# Designing a minibinder against a Methylobacteriaceae nuclease domain

An isoleucine near the start of a short target helix lies beneath a cluster of side chains from our 63-residue minibinder. It belongs to a Phage-Barnase-EndoU-ColicinE5/D-RelE like nuclease 3 domain-containing protein from Methylobacteriaceae.

The target sequence is: MDFEHLLGLHTGTYHHSLAITEISPPIARSLSANVTTVLLSADTIRKQLKHHRELPISAYRYVRNALVMGEYRQDSPRSAIVLYTHNVEPYQNFRVYLKATQSGDEIYLLSFLIMRDRDLKREQRKPFPVIRPHLETRKGAEAP

The starting binder is: SLLRMLAFIPKLYKQSPNSPLMKRVLEVSAEAKAASGGMTDEEYGQSLEDAVIEAFDEIRRAQ

The predicted pose of the binder on its target:
């Protein structure tokens, strides 16, 4: 992810959707998506600044890892919740909410936040089907 | 990258030249440049990016 463009989304000097990363084709198909690129929009950043003011901009260094390594749980035909635990300093739990458009031509990150351990446990108890379990660094360790 | 960060700062200045954010970004950019001796462009670019991100977070926390 290009942090110059992320900063530009925060200031309004960048007006395009920012590509975060590619997700695996099986995950994209589970969301009824025809694409694998996850996009971050200015609308999402505005909502993040309004509803998740505690999230530092530096936390976005971990969003790609969350999408690559995190557990995917399906909460609707076109949306998933991603639960990621960063297991080195800083130890933090992240939640990403993804949704594909009705056409399936775009996938958007709609929210990104840090969770306390109890919030993670609450998310894990929800009856959402697991699309893909959390990848382990030791077993699936590849360059990000 | 270094070139992208160096291009970003003038764009921010043009948009909001007198903001507390812009003042802080200019300060940390000057500090990063002063500390850049002996760095590769990649190292300097990363140092500058980190400094500007921290300036954004600092200003957000102060508001």
């Amino acid at each position: 992810m290009d942090f110059e463009h992320l900063l530009g989304l925060h200031t309004g000097t960048y007006h395009h959707s920012l590509a975060i990363t590619e997700i695996s084709p099986p995950i994209a198909r589970s969301l009824s998506a025809n694409v694998t690129t996850v996009l971050l929009s200015a609308d999402t950043i505005r909502k993040q600044l309004k509803h998740h003011r505690e999230l530092p901009i530096s936390a976005y260094r971990y969003v790609r890892n969350a999408l690559v390594m995190g557990e995917y749980r399906q909460d609707s035909p076109r949306s998933a919740i991603v639960l990621y635990t960063h297991n080195v300093e800083p130890y933090q739990n992240f939640r990403v909410y993804l949704k594909a458009t009705q056409s399936g031509d775009e996938i958007y990150l709609l929210s990104f936040l840090i969770m306390r351990d109890r919030d993670l446990k609450r998310e894990q108890r929800k009856p959402f089907p697991v699309i893909r379990p959390h990848l382990e660094t030791r077993k699936g360790a590849e360059a990000p | 990258s270094l070139l992208r960060m160096l291009a970003f700062i003038p764009k921010l200045y043009k948009q909001s030249p007198n903001s507390p954010l812009m003042k802080r970004v200019l300060e940390v950019s000057a500090e990063a440049k002063a500390a850049s001796g002996g760095m590769t462009d990649e190292e300097y670019g990363q140092s500058l990016e980190d400094a500007v991100i921290e300036a954004f977070d600092e200003i957000r926390r102060a508001q």

That isoleucine is the target's I57, and the binder's helix 3 runs across it. The binder's helix 1 lies along the target's N-terminal stretch, from D2 to T13.

Every structure and outcome here is a computed prediction, with no experiment behind it. Each design changes the parent sequence, meaning the best binder so far, and is compared with it.

## The hydrophobic patch and its acidic edge

The binder's I53, in helix 3, rests against the target's F3, L7, I57 and S58. Might I53->L be expected to bind more poorly? Yes, much poorer binding is expected, and the model cannot place the binder reliably. Leucine is as large and as greasy as isoleucine but branches one carbon farther out, so this patch probably cares about shape.

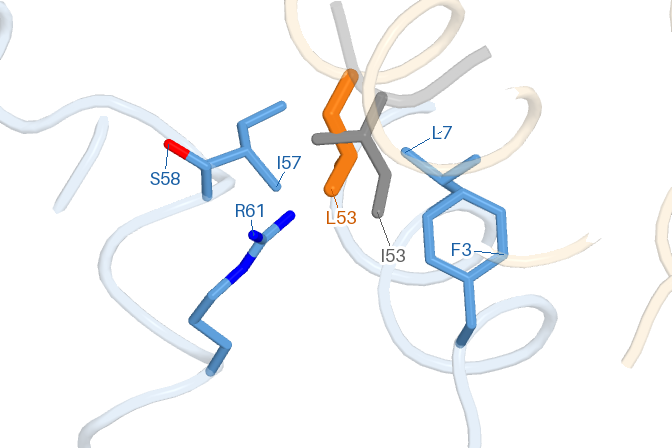
I53->L beside the target's F3, L7, I57 and S58, with the old side chain gray, the new one orange and target residues blue. Here and below, any dashes link polar atoms that lie close in one sampled model; a bond that most other predictions lack is treated as absent in the text.

In binder helix 1, R4 forms a salt bridge with the target's D2 and leans on E4, while K11 has no lasting contact. What does R4->E/K11->M do to target engagement? It probably weakens it greatly, and no trustworthy pose emerges. Putting a carboxylate beside two target acids is the likely cause, though we cannot separate the two changes.

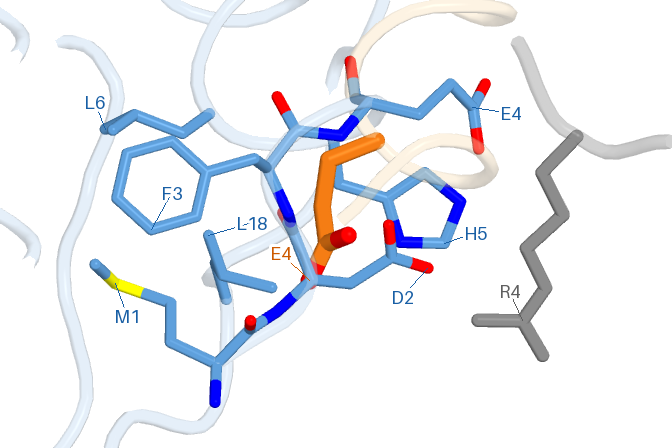
R4->E near the target's D2 and E4, with the variant laid onto the parent's pose.

## Helix 3 and the target's backbone

The binder's R60 lies against the target's L49 and I57 and hydrogen-bonds to the backbone of R53 and L55. Does R60->Y weaken the interaction? No, it is predicted to tighten, and this design becomes the parent sequence.

The tyrosine keeps L49 and I57, lies against the target's H10 and hydrogen-bonds to its backbone. The binder's D57 gains a hydrogen bond to target S58, while its I53 loses touch with target I57. A ring may suit this spot because it is less flexible than arginine and brings no positive charge near the target's R53.

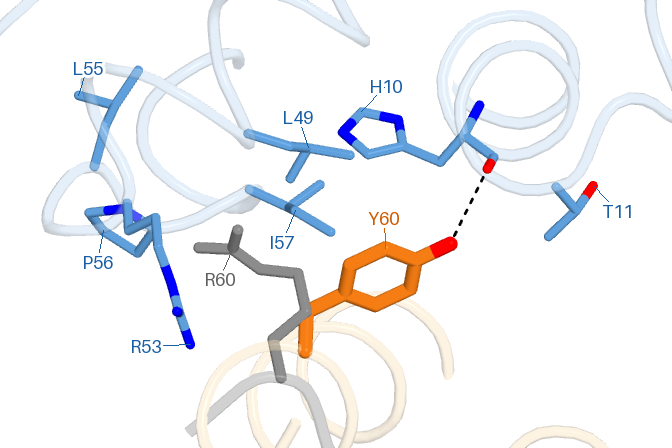
R60->Y among the target's H10, L49, R53, L55 and I57.

The binder's D57 sits against the target's P56 and I57, hydrogen-bonding to the backbone of I57 and S58 and to S58 itself. Is it true that D57->E leaves binding unaffected? No, predicted binding drops sharply.

Glutamate makes the same contacts, but the pose shifts: the binder's Y60 leaves target I57 and its I53 returns to it. Backbone NH groups at the start of a helix welcome a carboxylate, and reaching them with a longer side chain may push the binder out of position.

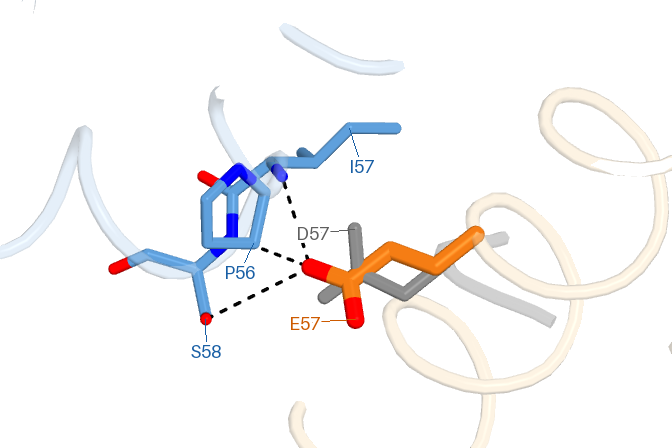
D57->E beside the target's P56, I57 and S58.

The binder's I9, in helix 1, has no regular target partner, while D57 holds the P56 to S58 stretch. How does I9->L/D57->E compare with the parent sequence? It probably underperforms.

L9 stays off the target and E57 keeps the aspartate's bonds, while the binder's I53 reaches target I57 and its F56 reaches H10. The loss is milder than with D57->E alone, for reasons the contacts leave unclear.

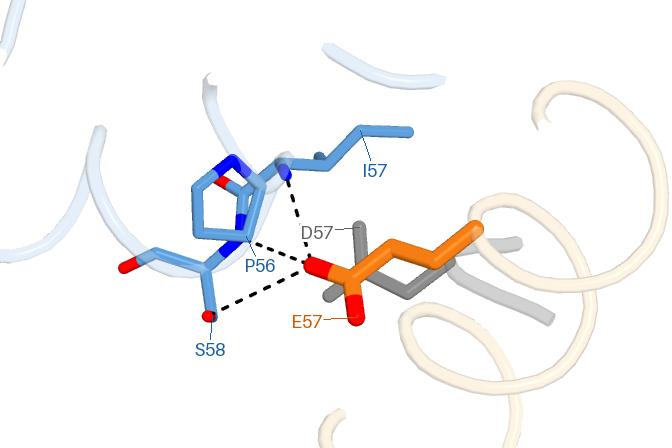
D57->E in the I9->L/D57->E design, with the target's P56, I57 and S58.

## Along the target's N-terminal helix

The binder's F8, in helix 1, covers the target's E4 and L7. Would you expect F8->T to loosen the hold? Yes, it is predicted to loosen greatly, with no dependable placement of the binder. A small, polar threonine presumably cannot cover the surface that the phenyl ring buries.

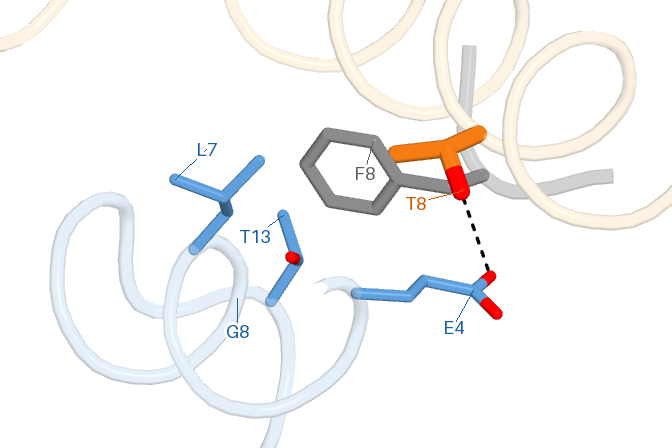
F8->T near the target's E4, L7 and G8.

Farther along that binder helix, P10 makes no sustained contact, while Q15 hydrogen-bonds to the backbone of the target's T11 and touches T13. Might P10->R/Q15->K bind more poorly? No, it should bind better, and both changes join the parent sequence.

K15 keeps the glutamine's contacts, R10 has no target partner, and the binder's K11 now rests on target T13. Removing a proline may regularize the helix, or lysine may suit the backbone carbonyl of T11. Since the changes arrive together, neither can claim the credit.

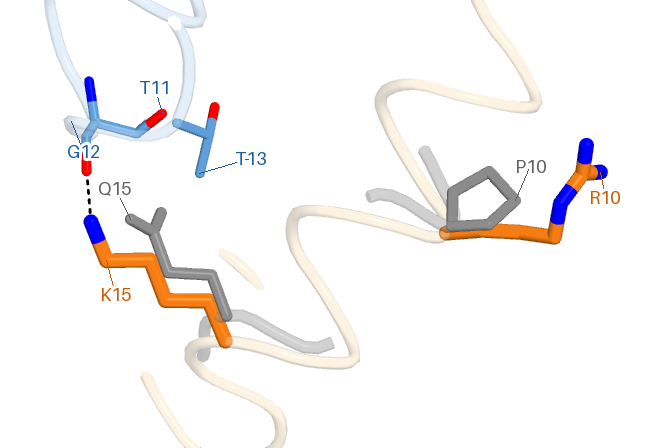
P10->R/Q15->K with the target's T11, G12 and T13.

The binder's L21, in helix 2, only grazes the target's T11. What is the consequence of L21->T for engagement? It probably becomes much weaker.

The threonine loses that faint contact, and the binder's I53 comes away from target L7. So small a contact hardly explains so large a loss. Perhaps the leucine helps brace the binder's own helices.

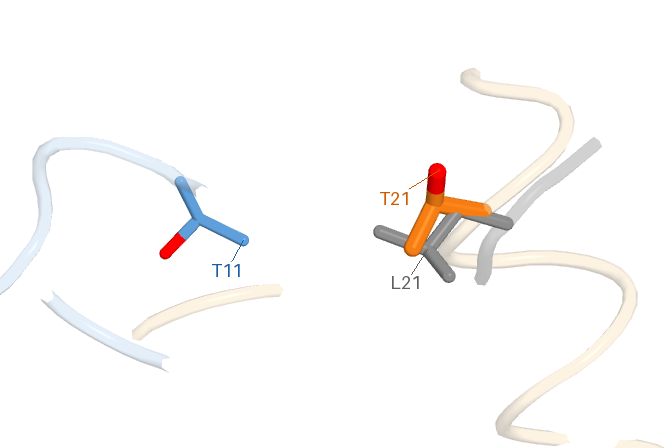
L21->T near the target's T11.

## Helix 3 and the outlying positions

The binder's I9 still has no target partner, and its D57 still bonds to the target's I57 and S58. Does I9->L/D57->E weaken the interaction now that the parent sequence carries R10 and K15? Yes, it is predicted to weaken it severely.

E57 again keeps the local bonds and L9 stays clear, but the binder's K11 leaves target T13 and its Y60 leaves I57. Leucine at position 9 is evidently no reliable remedy for the longer acid.

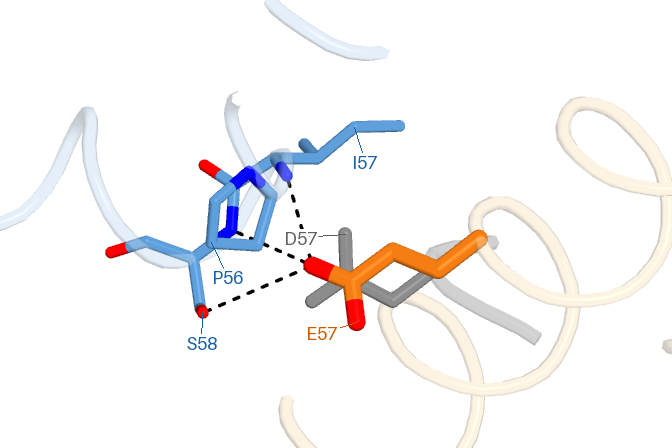
D57->E in the I9->L/D57->E design, next to the target's P56, I57 and S58.

The binder's L3, near the start of helix 1, has no persistent contact with the target. Is it true that L3->E leaves binding unaffected? Yes, predicted binding is essentially the same, and we keep the parent sequence. The glutamate also stays away from the target, which probably explains why its charge is tolerated.

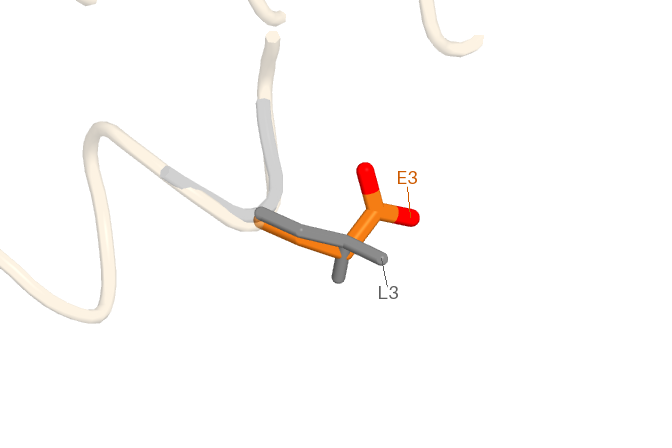
L3->E, with no target residue close enough to be drawn.

In helix 3, the binder's E49 lies against the target's F3, close to the like charge of target E4. How does E49->D measure up to the parent sequence? It probably falls far short.

Aspartate no longer reaches F3, and the binder's K11 loses target T13. The glutamate's extra methylene may be what meets the aromatic ring, and aspartate is also the poorer helix former.

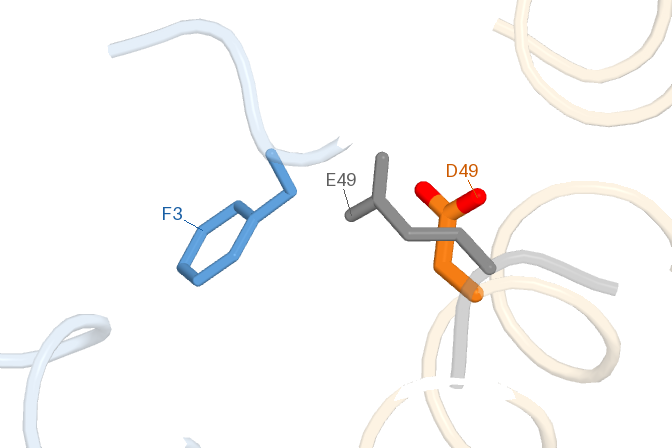
E49->D beside the target's F3.

The binder's F56, also in helix 3, nestles among the target's L7, T11 and I57. Would you expect F56->E to loosen the hold? Yes, the predicted loss is large, and the model finds no convincing arrangement. The change removes a broad nonpolar surface and would probably bury a charge with nothing to balance it.

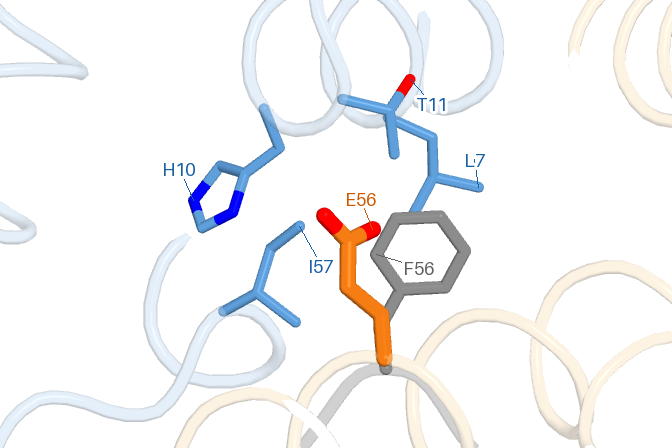
F56->E among the target's L7, H10, T11 and I57.

## The two ends of the interface

The binder's M5, in helix 1, lies against the target's E4. Might M5->R bind more poorly? Yes, far poorer binding is expected.

The arginine does form a salt bridge with E4, but the binder's R4 stops resting on that residue, its K11 leaves target T13 and its L12 leaves T11. One exposed ion pair seems a poor trade for packing along the helix.

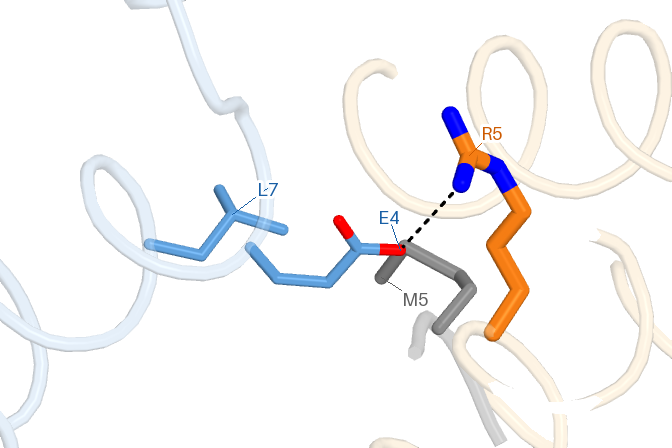
M5->R beside the target's E4 and L7.

The binder's Y60 touches the target's H10, L49 and I57 and hydrogen-bonds to the backbone of H10. What does Y60->H do to engagement? There is probably no real change, so the parent sequence keeps its tyrosine.

Histidine instead leans on target R53 and bonds to the backbone of R53 and L55, the same backbone partners arginine had. The binder's F8 gains target G8, and its K11 loses T13. Neither the H10 bond nor the K11 contact therefore looks essential. What tyrosine and histidine share is a largely uncharged ring that can donate a hydrogen bond.

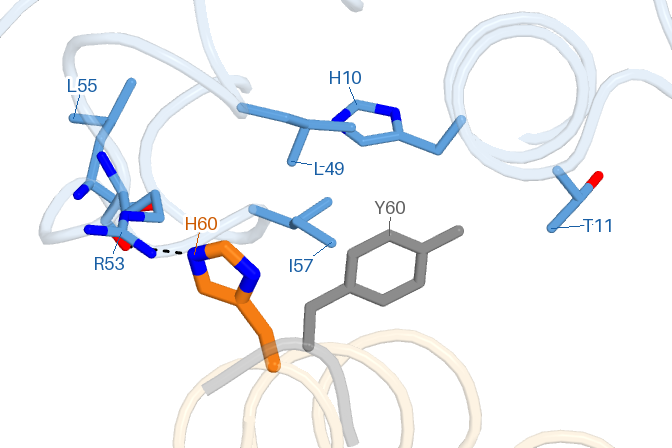
Y60->H among the target's H10, L49, R53, L55 and I57.

The binder's K15 bonds to the backbone of target T11 and touches T13, while its D57 holds the P56 to S58 stretch. Does K15->Q/D57->E weaken the interaction? Yes, the model has it weakening greatly.

Q15 keeps T13 but loses the T11 bond, and E57 keeps only its backbone hydrogen bonds. The binder's Y60 leaves target I57 and its K11 leaves T13. New contacts, including a backbone hydrogen bond between binder R61 and target R53, do not appear to compensate. Because D57->E is costly alone, we learn little about position 15.

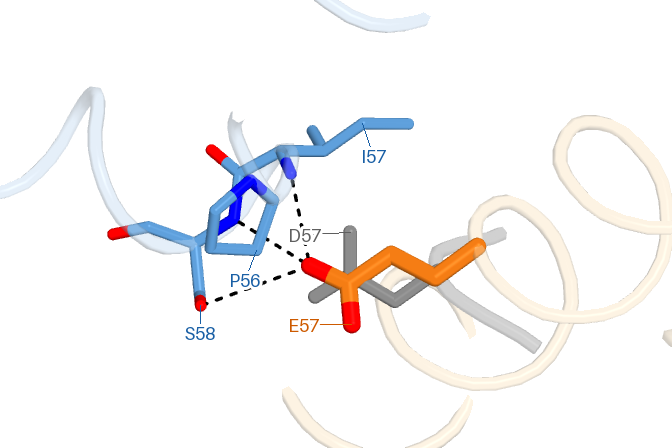
D57->E in the K15->Q/D57->E design, with the target's P56, I57 and S58.

## Helix 2 and the charged contacts of helix 3

The binder's S29, in helix 2, makes no consistent target contact, whereas its D57 bonds to the target's I57 and S58. Is it true that S29->A/D57->E leaves binding unaffected? No, predicted binding falls steeply.

A29 remains off the target and E57 keeps the local bonds. The binder's I53 gains target I57 and its F56 gains H10, but Y60 again slips off I57. The glutamate is the likelier cause, given its effect alone.

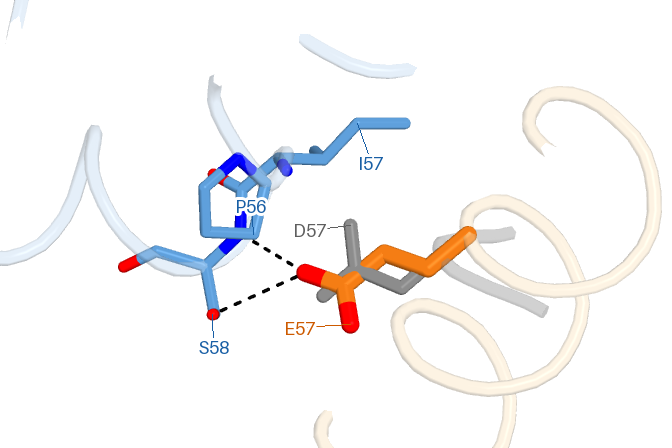
D57->E in the S29->A/D57->E design, beside the target's P56, I57 and S58.

The binder's F8 covers the target's E4 and L7, and its D50, in helix 3, forms a salt bridge with target R61. How does F8->L/D50->E compare with the parent sequence? It probably does far worse.

L8 keeps L7 but loses E4, and E50 only brushes R61, although the binder's F56 gains target H10. Each change gives up a contact, so either or both may be responsible.

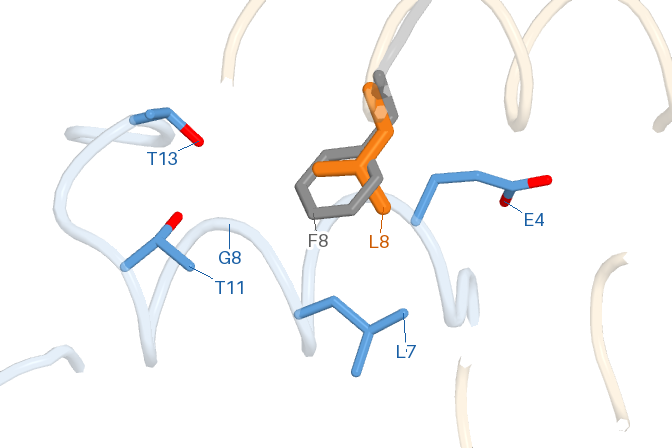
F8->L near the target's E4, L7 and G8.

## What the target asks of a binder

The best design carries P10->R/Q15->K/R60->Y. It is predicted to bind far better than the starting binder, with a confidently modelled interface.

Its sequence is: SLLRMLAFIRKLYKKSPNSPLMKRVLEVSAEAKAASGGMTDEEYGQSLEDAVIEAFDEIYRAQ

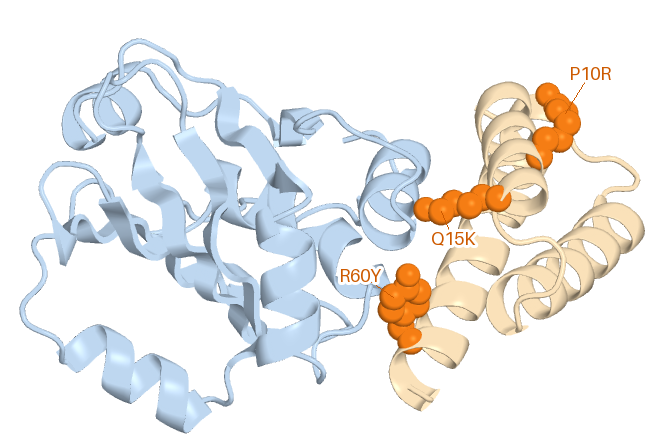
The whole final complex, with the target pale blue, the binder pale orange and the side chains that differ from the start as orange spheres.

The predictions favor a closely fitted nonpolar center, with the binder's F8, I53 and F56 gathered around the target's L7 and extending to F3, T11 and I57. At binder position 57 they favor a short aspartate against the backbone of target I57 and S58. At position 60 they prefer a hydrogen-bonding ring, tyrosine or histidine, to arginine.

Around that center, they favor keeping the binder's E49 long enough to reach target F3, M5 against target E4, and L21 in helix 2. R10 and K15 are supported as a pair. The salt bridges from binder R4 to target D2 and binder D50 to target R61 look worth keeping, though neither residue is changed alone. Binder position 3 tolerates an acid.

The predictions disfavor a small polar residue at binder position 8 and a charge at 5 or 56. They also warn against swaps that merely look conservative, since I53->L, E49->D and D57->E each keep the chemistry, alter the shape or reach, and lose heavily.